The starting design is a 125-residue nanobody directed against a bacterial DUF3088 domain-containing protein. It sits with its CDR3 loop across a target helix and the neighbouring strands. All structures and binding effects described here are computed and have yet to be tested by experiment.

Target sequence: MAAKDRLFVLDIDYADPAFAPRRFYCKDSVTVEGLLALFPERAGHIELVRVPWPRPRAAVVEALGEANQNLPALAFAEGGFANDIEAVLAALHTRHGFPERHP

Starting nanobody: QVQLVESGGGLVQTGGSLRLSCAASGRTSSIYGMGWFRQAPGKEREFVSSIRWSDGTTFYANSVKGRFTISRDNAKNTVYLQMNSLKAEDTAVYYCAASPFNVPEDTEERDFYYWGQGTQVTVSS

This is the structural model for those sequences.
Amino acid sequence: MAAKDRLFVLDIDYADPAFAPRRFYCKDSVTVEGLLALFPERAGHIELVRVPWPRPRAAVVEALGEANQNLPALAFAEGGFANDIEAVLAALHTRHGFPERHP
Amino acid sequence: QVQLVESGGGLVQTGGSLRLSCAASGRTSSIYGMGWFRQAPGKEREFVSSIRWSDGTTFYANSVKGRFTISRDNAKNTVYLQMNSLKAEDTAVYYCAASPFNVPEDTEERDFYYWGQGTQVTVSS
């Protein structure tokens, strides 16, 4: 059937070996996942993919290429992507009707 | 934040030419393409032309192919729409638009996030 846009986010609560034993979350991943949680009717057209922090991020590489592993990222069903937070939020607005971030 | 300012609209006779300009300012490094849409009274806004930043590829609506040419200024964040052989059906408000997305074709309205205020083009006999 028609493919959905895929929203790649970092798993919440991960380790970075450079800062062991501390645990982290990604602020931008939490932001976009929060939008999906708060607007479920809009979120129903998006496949959420949670990705472990360490690189290489195989699912992201497969979808967007090795050079584009920054998250969160939105892979468009018809091809193309947004992979910085400003572009991701813009795409969620124009493609899926989410509200815009307050300036 | 990206701001777009159109200029060059006006009144022109059928068969004439007009050149529209759109200057982008602000966070222009986040732009992956720019284009033009138009809206005639009582009609939905429609795609006219676009140019992709990554490789300079241009796209045109069938109704304007061969008559309109989109180009960009290499030294500036400015795009132009050269409109030749103008017809009455080209009368519309022309909107400049910019995309922050890495897409294969910038031909759909949802691909564009930033929009100008529009400039009126009127083609009279």

Numbering is sequential along each chain, rather than by an antibody scheme. Nanobody Phe101 rests on target Phe76 and the helical Ala87, Ala90 and Ala91, while residues 102 to 104 follow the target strand from Gly79 to Phe81 and nearby Phe76. Further along CDR3, Arg110 and Asp111 form salt bridges with target Glu78 and Arg95, respectively, and Tyr113 hydrogen-bonds to target Glu100. Every substitution is in the nanobody, and each mutant is compared with the parent sequence, the best design up to that point.

The first mutant combines Arg27Lys in CDR1 with Pro100Ile, Asn102Tyr and Pro104Val in CDR3. Arg27 has no stable contact, Pro100 grazes target Ala87 and Ala90, Asn102 packs and pairs backbones with target Phe81, and Pro104 touches target Gly79. The modelled interface improves, and this becomes the parent sequence. Lys27 forms a salt bridge with target Glu86, to which the unchanged Tyr114 now hydrogen-bonds. Ile100 covers target Glu86, Ala87 and Ala90, Tyr102 keeps the Phe81 interactions and adds target Gly80, and Val104 stays on Gly79. Broader packing and charge pairing may both help, but no single substitution can be credited.

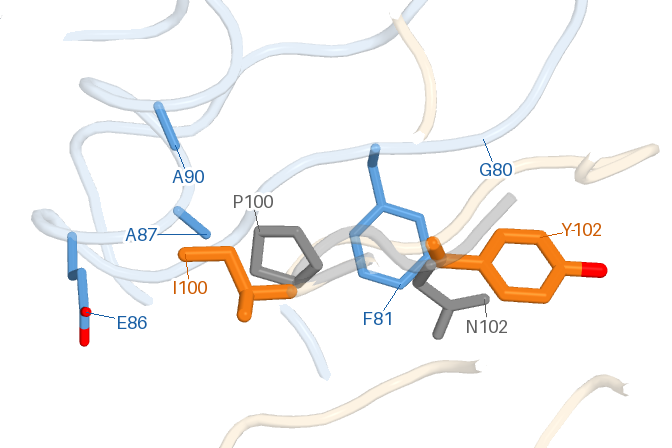
Asn102Tyr and Pro100Ile near target Gly80, Phe81, Glu86, Ala87 and Ala90, with old side chains gray, new ones orange and target residues blue. Dashes in these pictures mark polar contacts in a single prediction; the text goes by what most predictions agree on, which may be fewer bonds.

Val103Leu lengthens a side chain that lies against target Phe76. Predicted affinity is much lower, and the mutant cannot be placed reliably on the target. The site may need valine's compact, beta-branched shape.

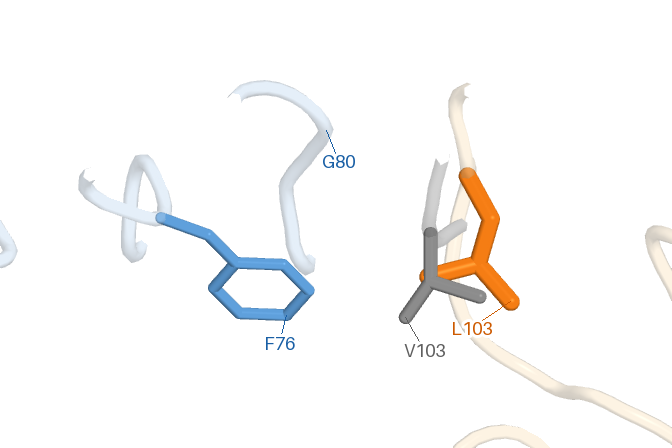
Val103Leu beside target Phe76 and Gly80.

Tyr113His replaces the ring that touches target Ala90 and hydrogen-bonds to target Glu100. The modelled interface deteriorates sharply, leaving no dependable binding geometry. The shorter histidine probably cannot serve both partners.

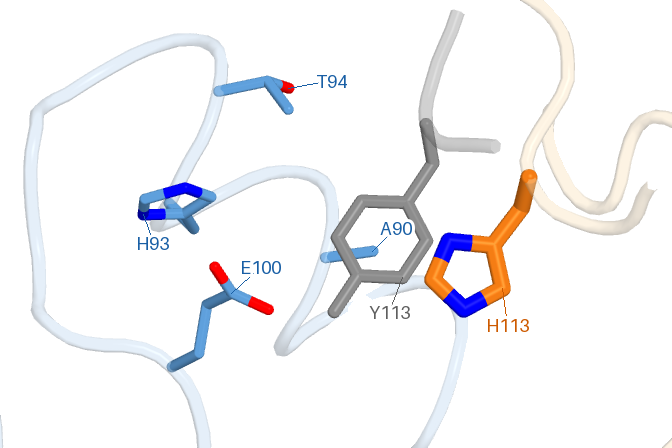
Tyr113His with target Ala90, His93, Thr94 and Glu100.

Arg110 forms a salt bridge with target Glu78, hydrogen-bonds to the backbone of target Thr94, and packs against Thr94 and the similarly charged Arg95. The substitution Arg110Asn is predicted to impair binding severely. No convincing complex results, suggesting that arginine's reach and charge outweigh any repulsion from target Arg95.

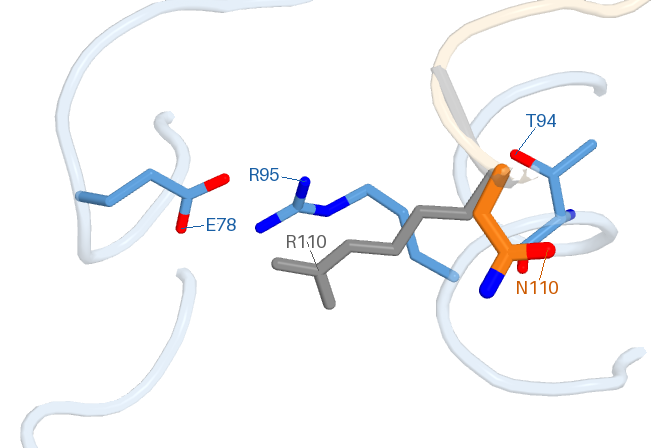
Arg110Asn, overlaid on the parent's pose, near target Glu78, Thr94 and Arg95.

The next mutant carries Phe101Tyr, Tyr102Ile, Val103His and Tyr114Leu. In the parent sequence, Phe101 contacts target Phe76, Ala82, Ala90 and Ala91, Tyr102 lies on Gly80 and Phe81, Val103 meets Phe76, and Tyr114 bonds to Glu86. Predicted affinity falls steeply, and the docking is uncertain. Polar groups at 101 and 103 may suit the nonpolar patch poorly, although the four effects cannot be separated.

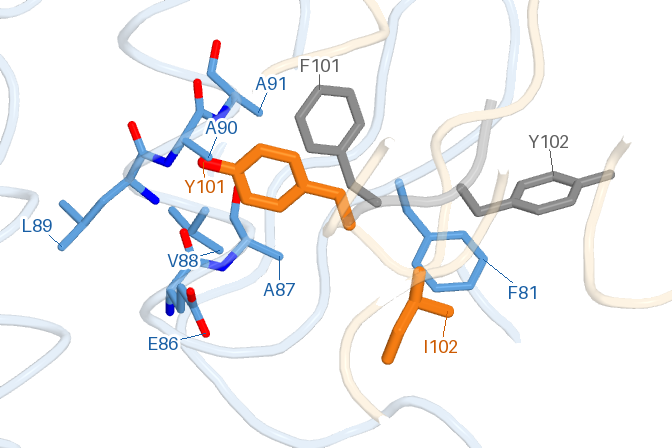
Phe101Tyr and Tyr102Ile, overlaid on the parent's pose, with target Phe81 and Glu86 through Ala91.

Val104Ala and Tyr114Asp together alter the contact with target Gly79 and the hydrogen bond to target Glu86. The modelled interface deteriorates greatly, with no well-defined placement. Alanine offers less packing surface and aspartate could repel Glu86, so either may be responsible.

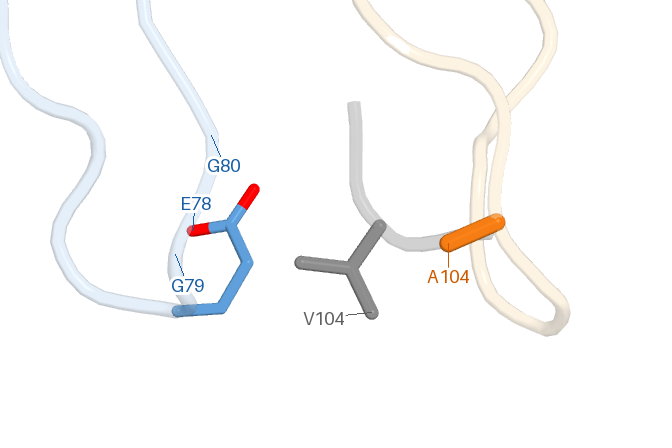
Val104Ala, overlaid on the parent's pose, beside target Glu78, Gly79 and Gly80.

Tyr113Gln puts a flexible amide in place of the tyrosine bridging target Ala90 and Glu100. Predicted affinity is far lower, and no trustworthy pose emerges. As with histidine, hydrogen-bonding ability seems insufficient without tyrosine's length and broad ring.

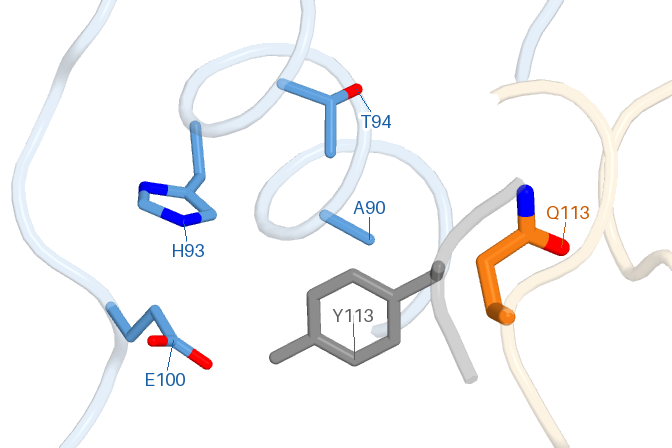
Tyr113Gln with target Ala90, His93, Thr94 and Glu100.

Tyr114Phe removes the hydroxyl from a residue that hydrogen-bonds to target Glu86. Predicted affinity is essentially unchanged, and the parent sequence is kept. Phe114 has no persistent target contact, so the hydrogen bond appears dispensable.

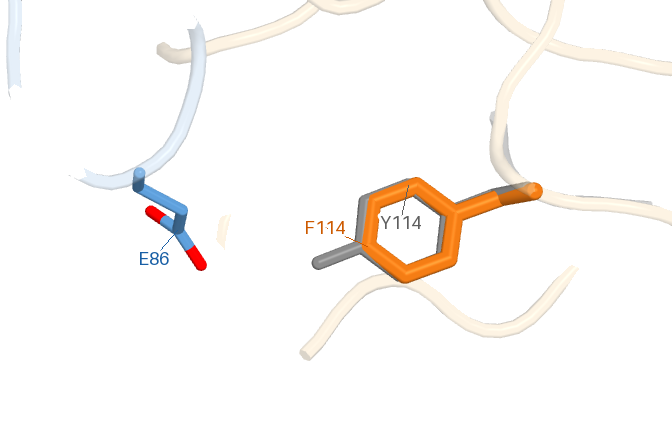
Tyr114Phe near target Glu86.

Phe101Leu, Tyr102Thr, Arg110His and Tyr114Lys are then introduced together. The original residues contact, in order, the target's Phe76 and alanine patch, Gly80 and Phe81, the Glu78, Thr94 and Arg95 cluster, and Glu86. The combination is predicted to impair binding heavily and gives no reliable complex. Losing Arg110 could be enough, given the asparagine result, but the other substitutions may contribute.

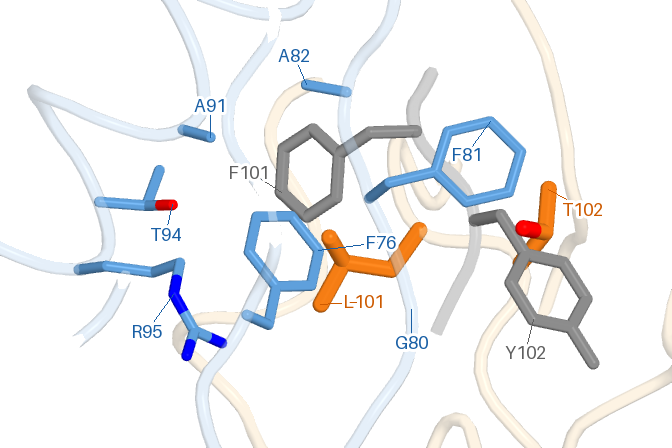
Phe101Leu and Tyr102Thr, overlaid on the parent's pose, among target Phe76, Gly80, Phe81, Ala82, Ala91, Thr94 and Arg95.

Another mutant joins Phe101Tyr, Val104Leu, Arg110Glu and Tyr113Ile, at positions that engage target Phe76 and the alanines, Gly79, Glu78 and Glu100, respectively. The modelled interface is much poorer, and its geometry is unresolved. Glu110 would face the like charge of target Glu78, and Ile113 cannot supply tyrosine's hydrogen bond, though neither effect is isolated.

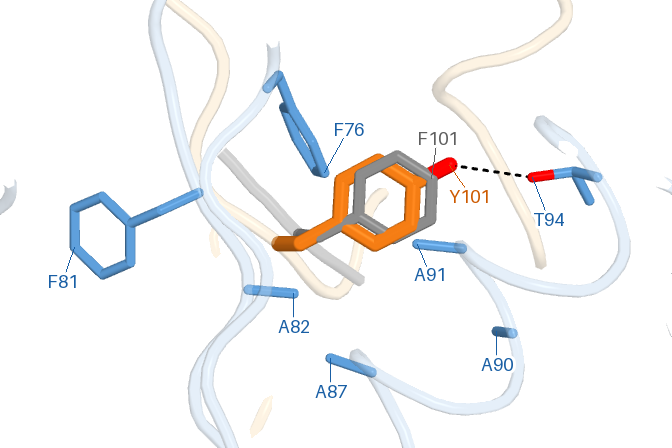
Phe101Tyr among target Phe76, Phe81, Ala82, Ala87, Ala90, Ala91 and Thr94.

Lys27Phe with Arg110Asn replaces the salt-bridge partners of target Glu86 and Glu78. Predicted affinity drops a long way, with no credible pose. Arg110Asn does this alone, so little can be inferred about position 27.

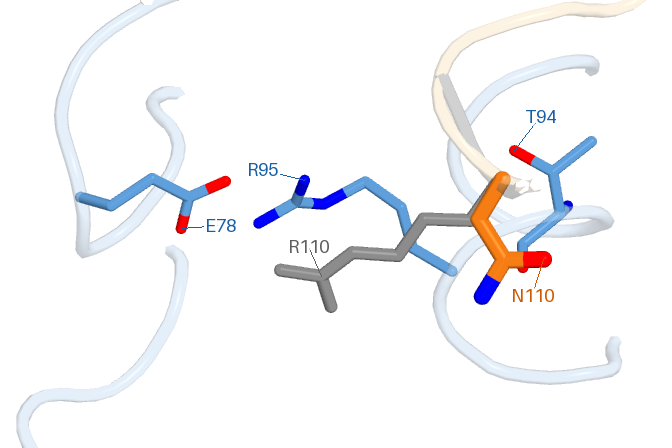
Arg110Asn, overlaid on the parent's pose, beside target Glu78, Thr94 and Arg95.

Lys27Gly and Tyr114Glu change both residues that make polar contacts with target Glu86. The pair is predicted to impair binding strongly, and the nanobody has no settled position. Removing a positive charge while adding a negative one plausibly disfavors the approach to Glu86.

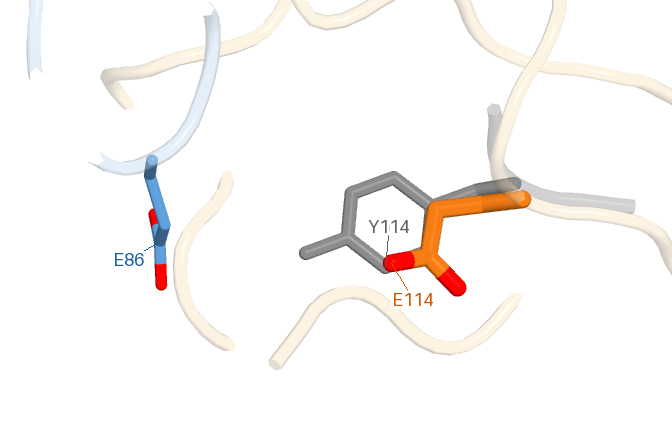
Tyr114Glu near target Glu86.

Tyr114Trp enlarges the aromatic residue bonded to target Glu86. The modelled interface deteriorates markedly, and no pose is well supported. Since phenylalanine is tolerated, the indole's bulk is a likelier cause than the missing hydroxyl.

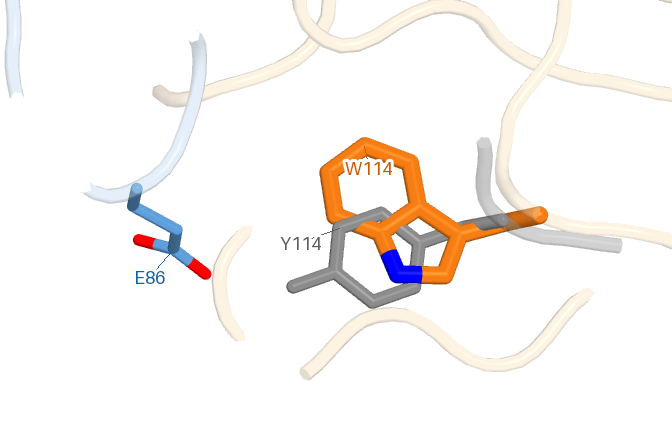
Tyr114Trp near target Glu86.

Phe101Arg exchanges the ring resting on target Phe76, Ala82, Ala90 and Ala91 for a charged side chain. Predicted affinity is much lower, without a dependable complex. Burying a charge on this nonpolar surface is probably costly.

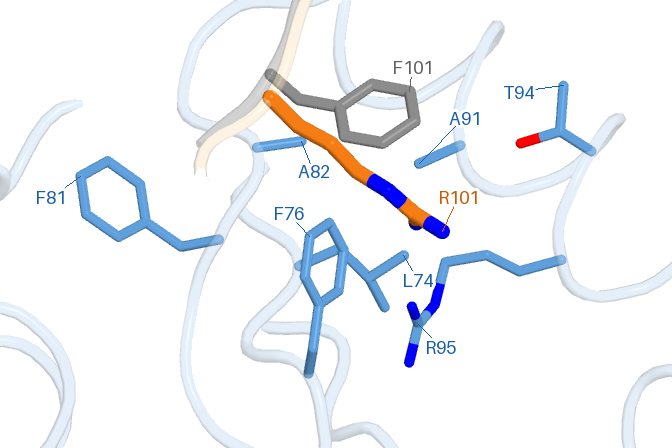
Phe101Arg, overlaid on the parent's pose, among target Leu74, Phe76, Phe81, Ala82, Ala91, Thr94 and Arg95.

Asp106Val alters a CDR3 residue with no lasting target contact. It is predicted to improve binding and joins the parent sequence. Val106 also makes no stable contact, but Phe101 gains packing on target Ala87 and Tyr113 on target Glu100. The effect is presumably indirect, perhaps through loop shape or reduced negative charge.

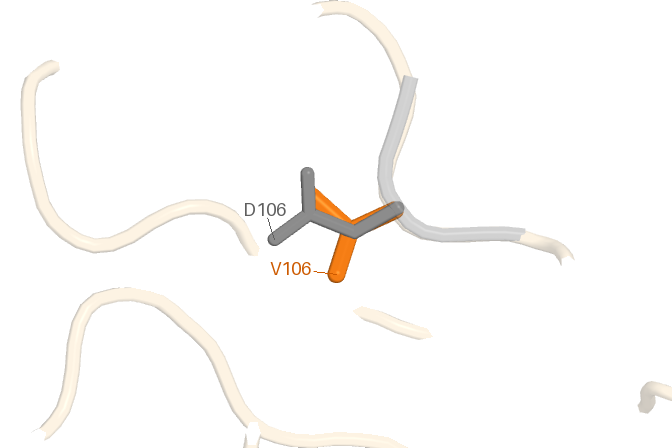
Asp106Val, with no target residue close enough to be drawn.

Phe101Arg is next made in the Val106 background, where Phe101 touches target Phe76, Ala87, Ala90 and Ala91. The modelled interface again deteriorates sharply and yields no reliable pose. The repetition supports a need for nonpolar chemistry here.

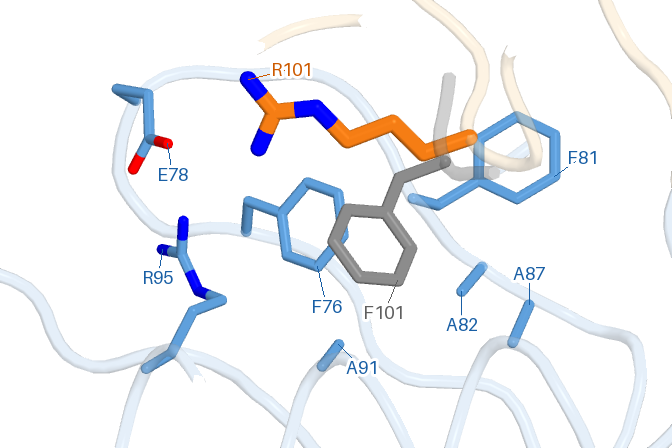
Phe101Arg among target Phe76, Glu78, Phe81, Ala82, Ala87, Ala91 and Arg95.

Tyr32Lys and Phe101Met pair a CDR1 position lacking stable contacts with the ring on target Phe76, Ala87, Ala90 and Ala91. Predicted affinity is much higher, and both substitutions are kept. Lys32 makes no stable contact, while Met101 packs on target Phe76, Ala90 and Ala91. Flexible methionine may fit the patch more closely, or lysine may act indirectly through charge; the contacts do not settle which substitution matters.

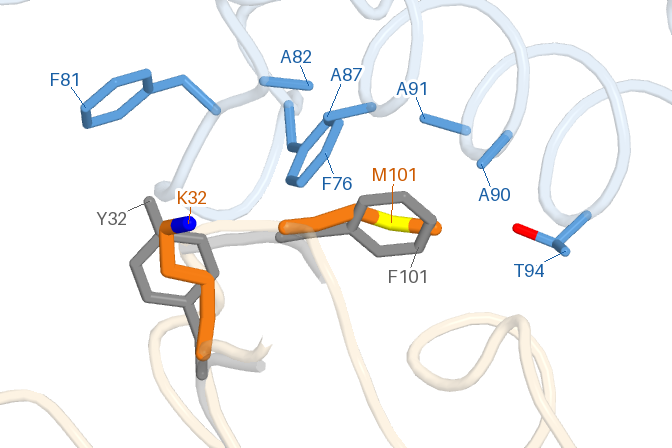
Phe101Met and Tyr32Lys, with target Phe76, Phe81, Ala82, Ala87, Ala90, Ala91 and Thr94.

This last mutant is the best design overall, with a confidently modelled interface and far higher predicted affinity than the start. It carries Arg27Lys, Tyr32Lys, Pro100Ile, Phe101Met, Asn102Tyr, Pro104Val and Asp106Val.

Final nanobody: QVQLVESGGGLVQTGGSLRLSCAASGKTSSIKGMGWFRQAPGKEREFVSSIRWSDGTTFYANSVKGRFTISRDNAKNTVYLQMNSLKAEDTAVYYCAASIMYVVEVTEERDFYYWGQGTQVTVSS

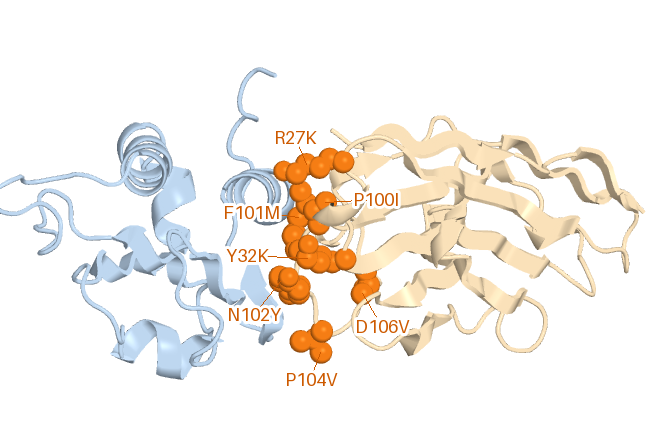
The final complex, with the target pale blue, the nanobody pale orange and side chains that differ from the start as orange spheres.

For this target, the predictions favor an interface carried by CDR3. Nonpolar side chains, here Ile100 and Met101, cover target Phe76 and the helical alanines, Tyr102 packs and pairs backbones with target Phe81, and Val104 rests on target Gly79. Arg110 supplies the length and charge to join target Glu78 and Thr94, and Tyr113 spans target Ala90 and Glu100. Valine is preferred to leucine at 103, and tyrosine or phenylalanine to tryptophan at 114, although neither position keeps a stable contact in the final model. The predictions disfavor arginine at 101 and every tested replacement of Arg110 or Tyr113, and, less certainly, acidic residues facing target Glu78 or Glu86.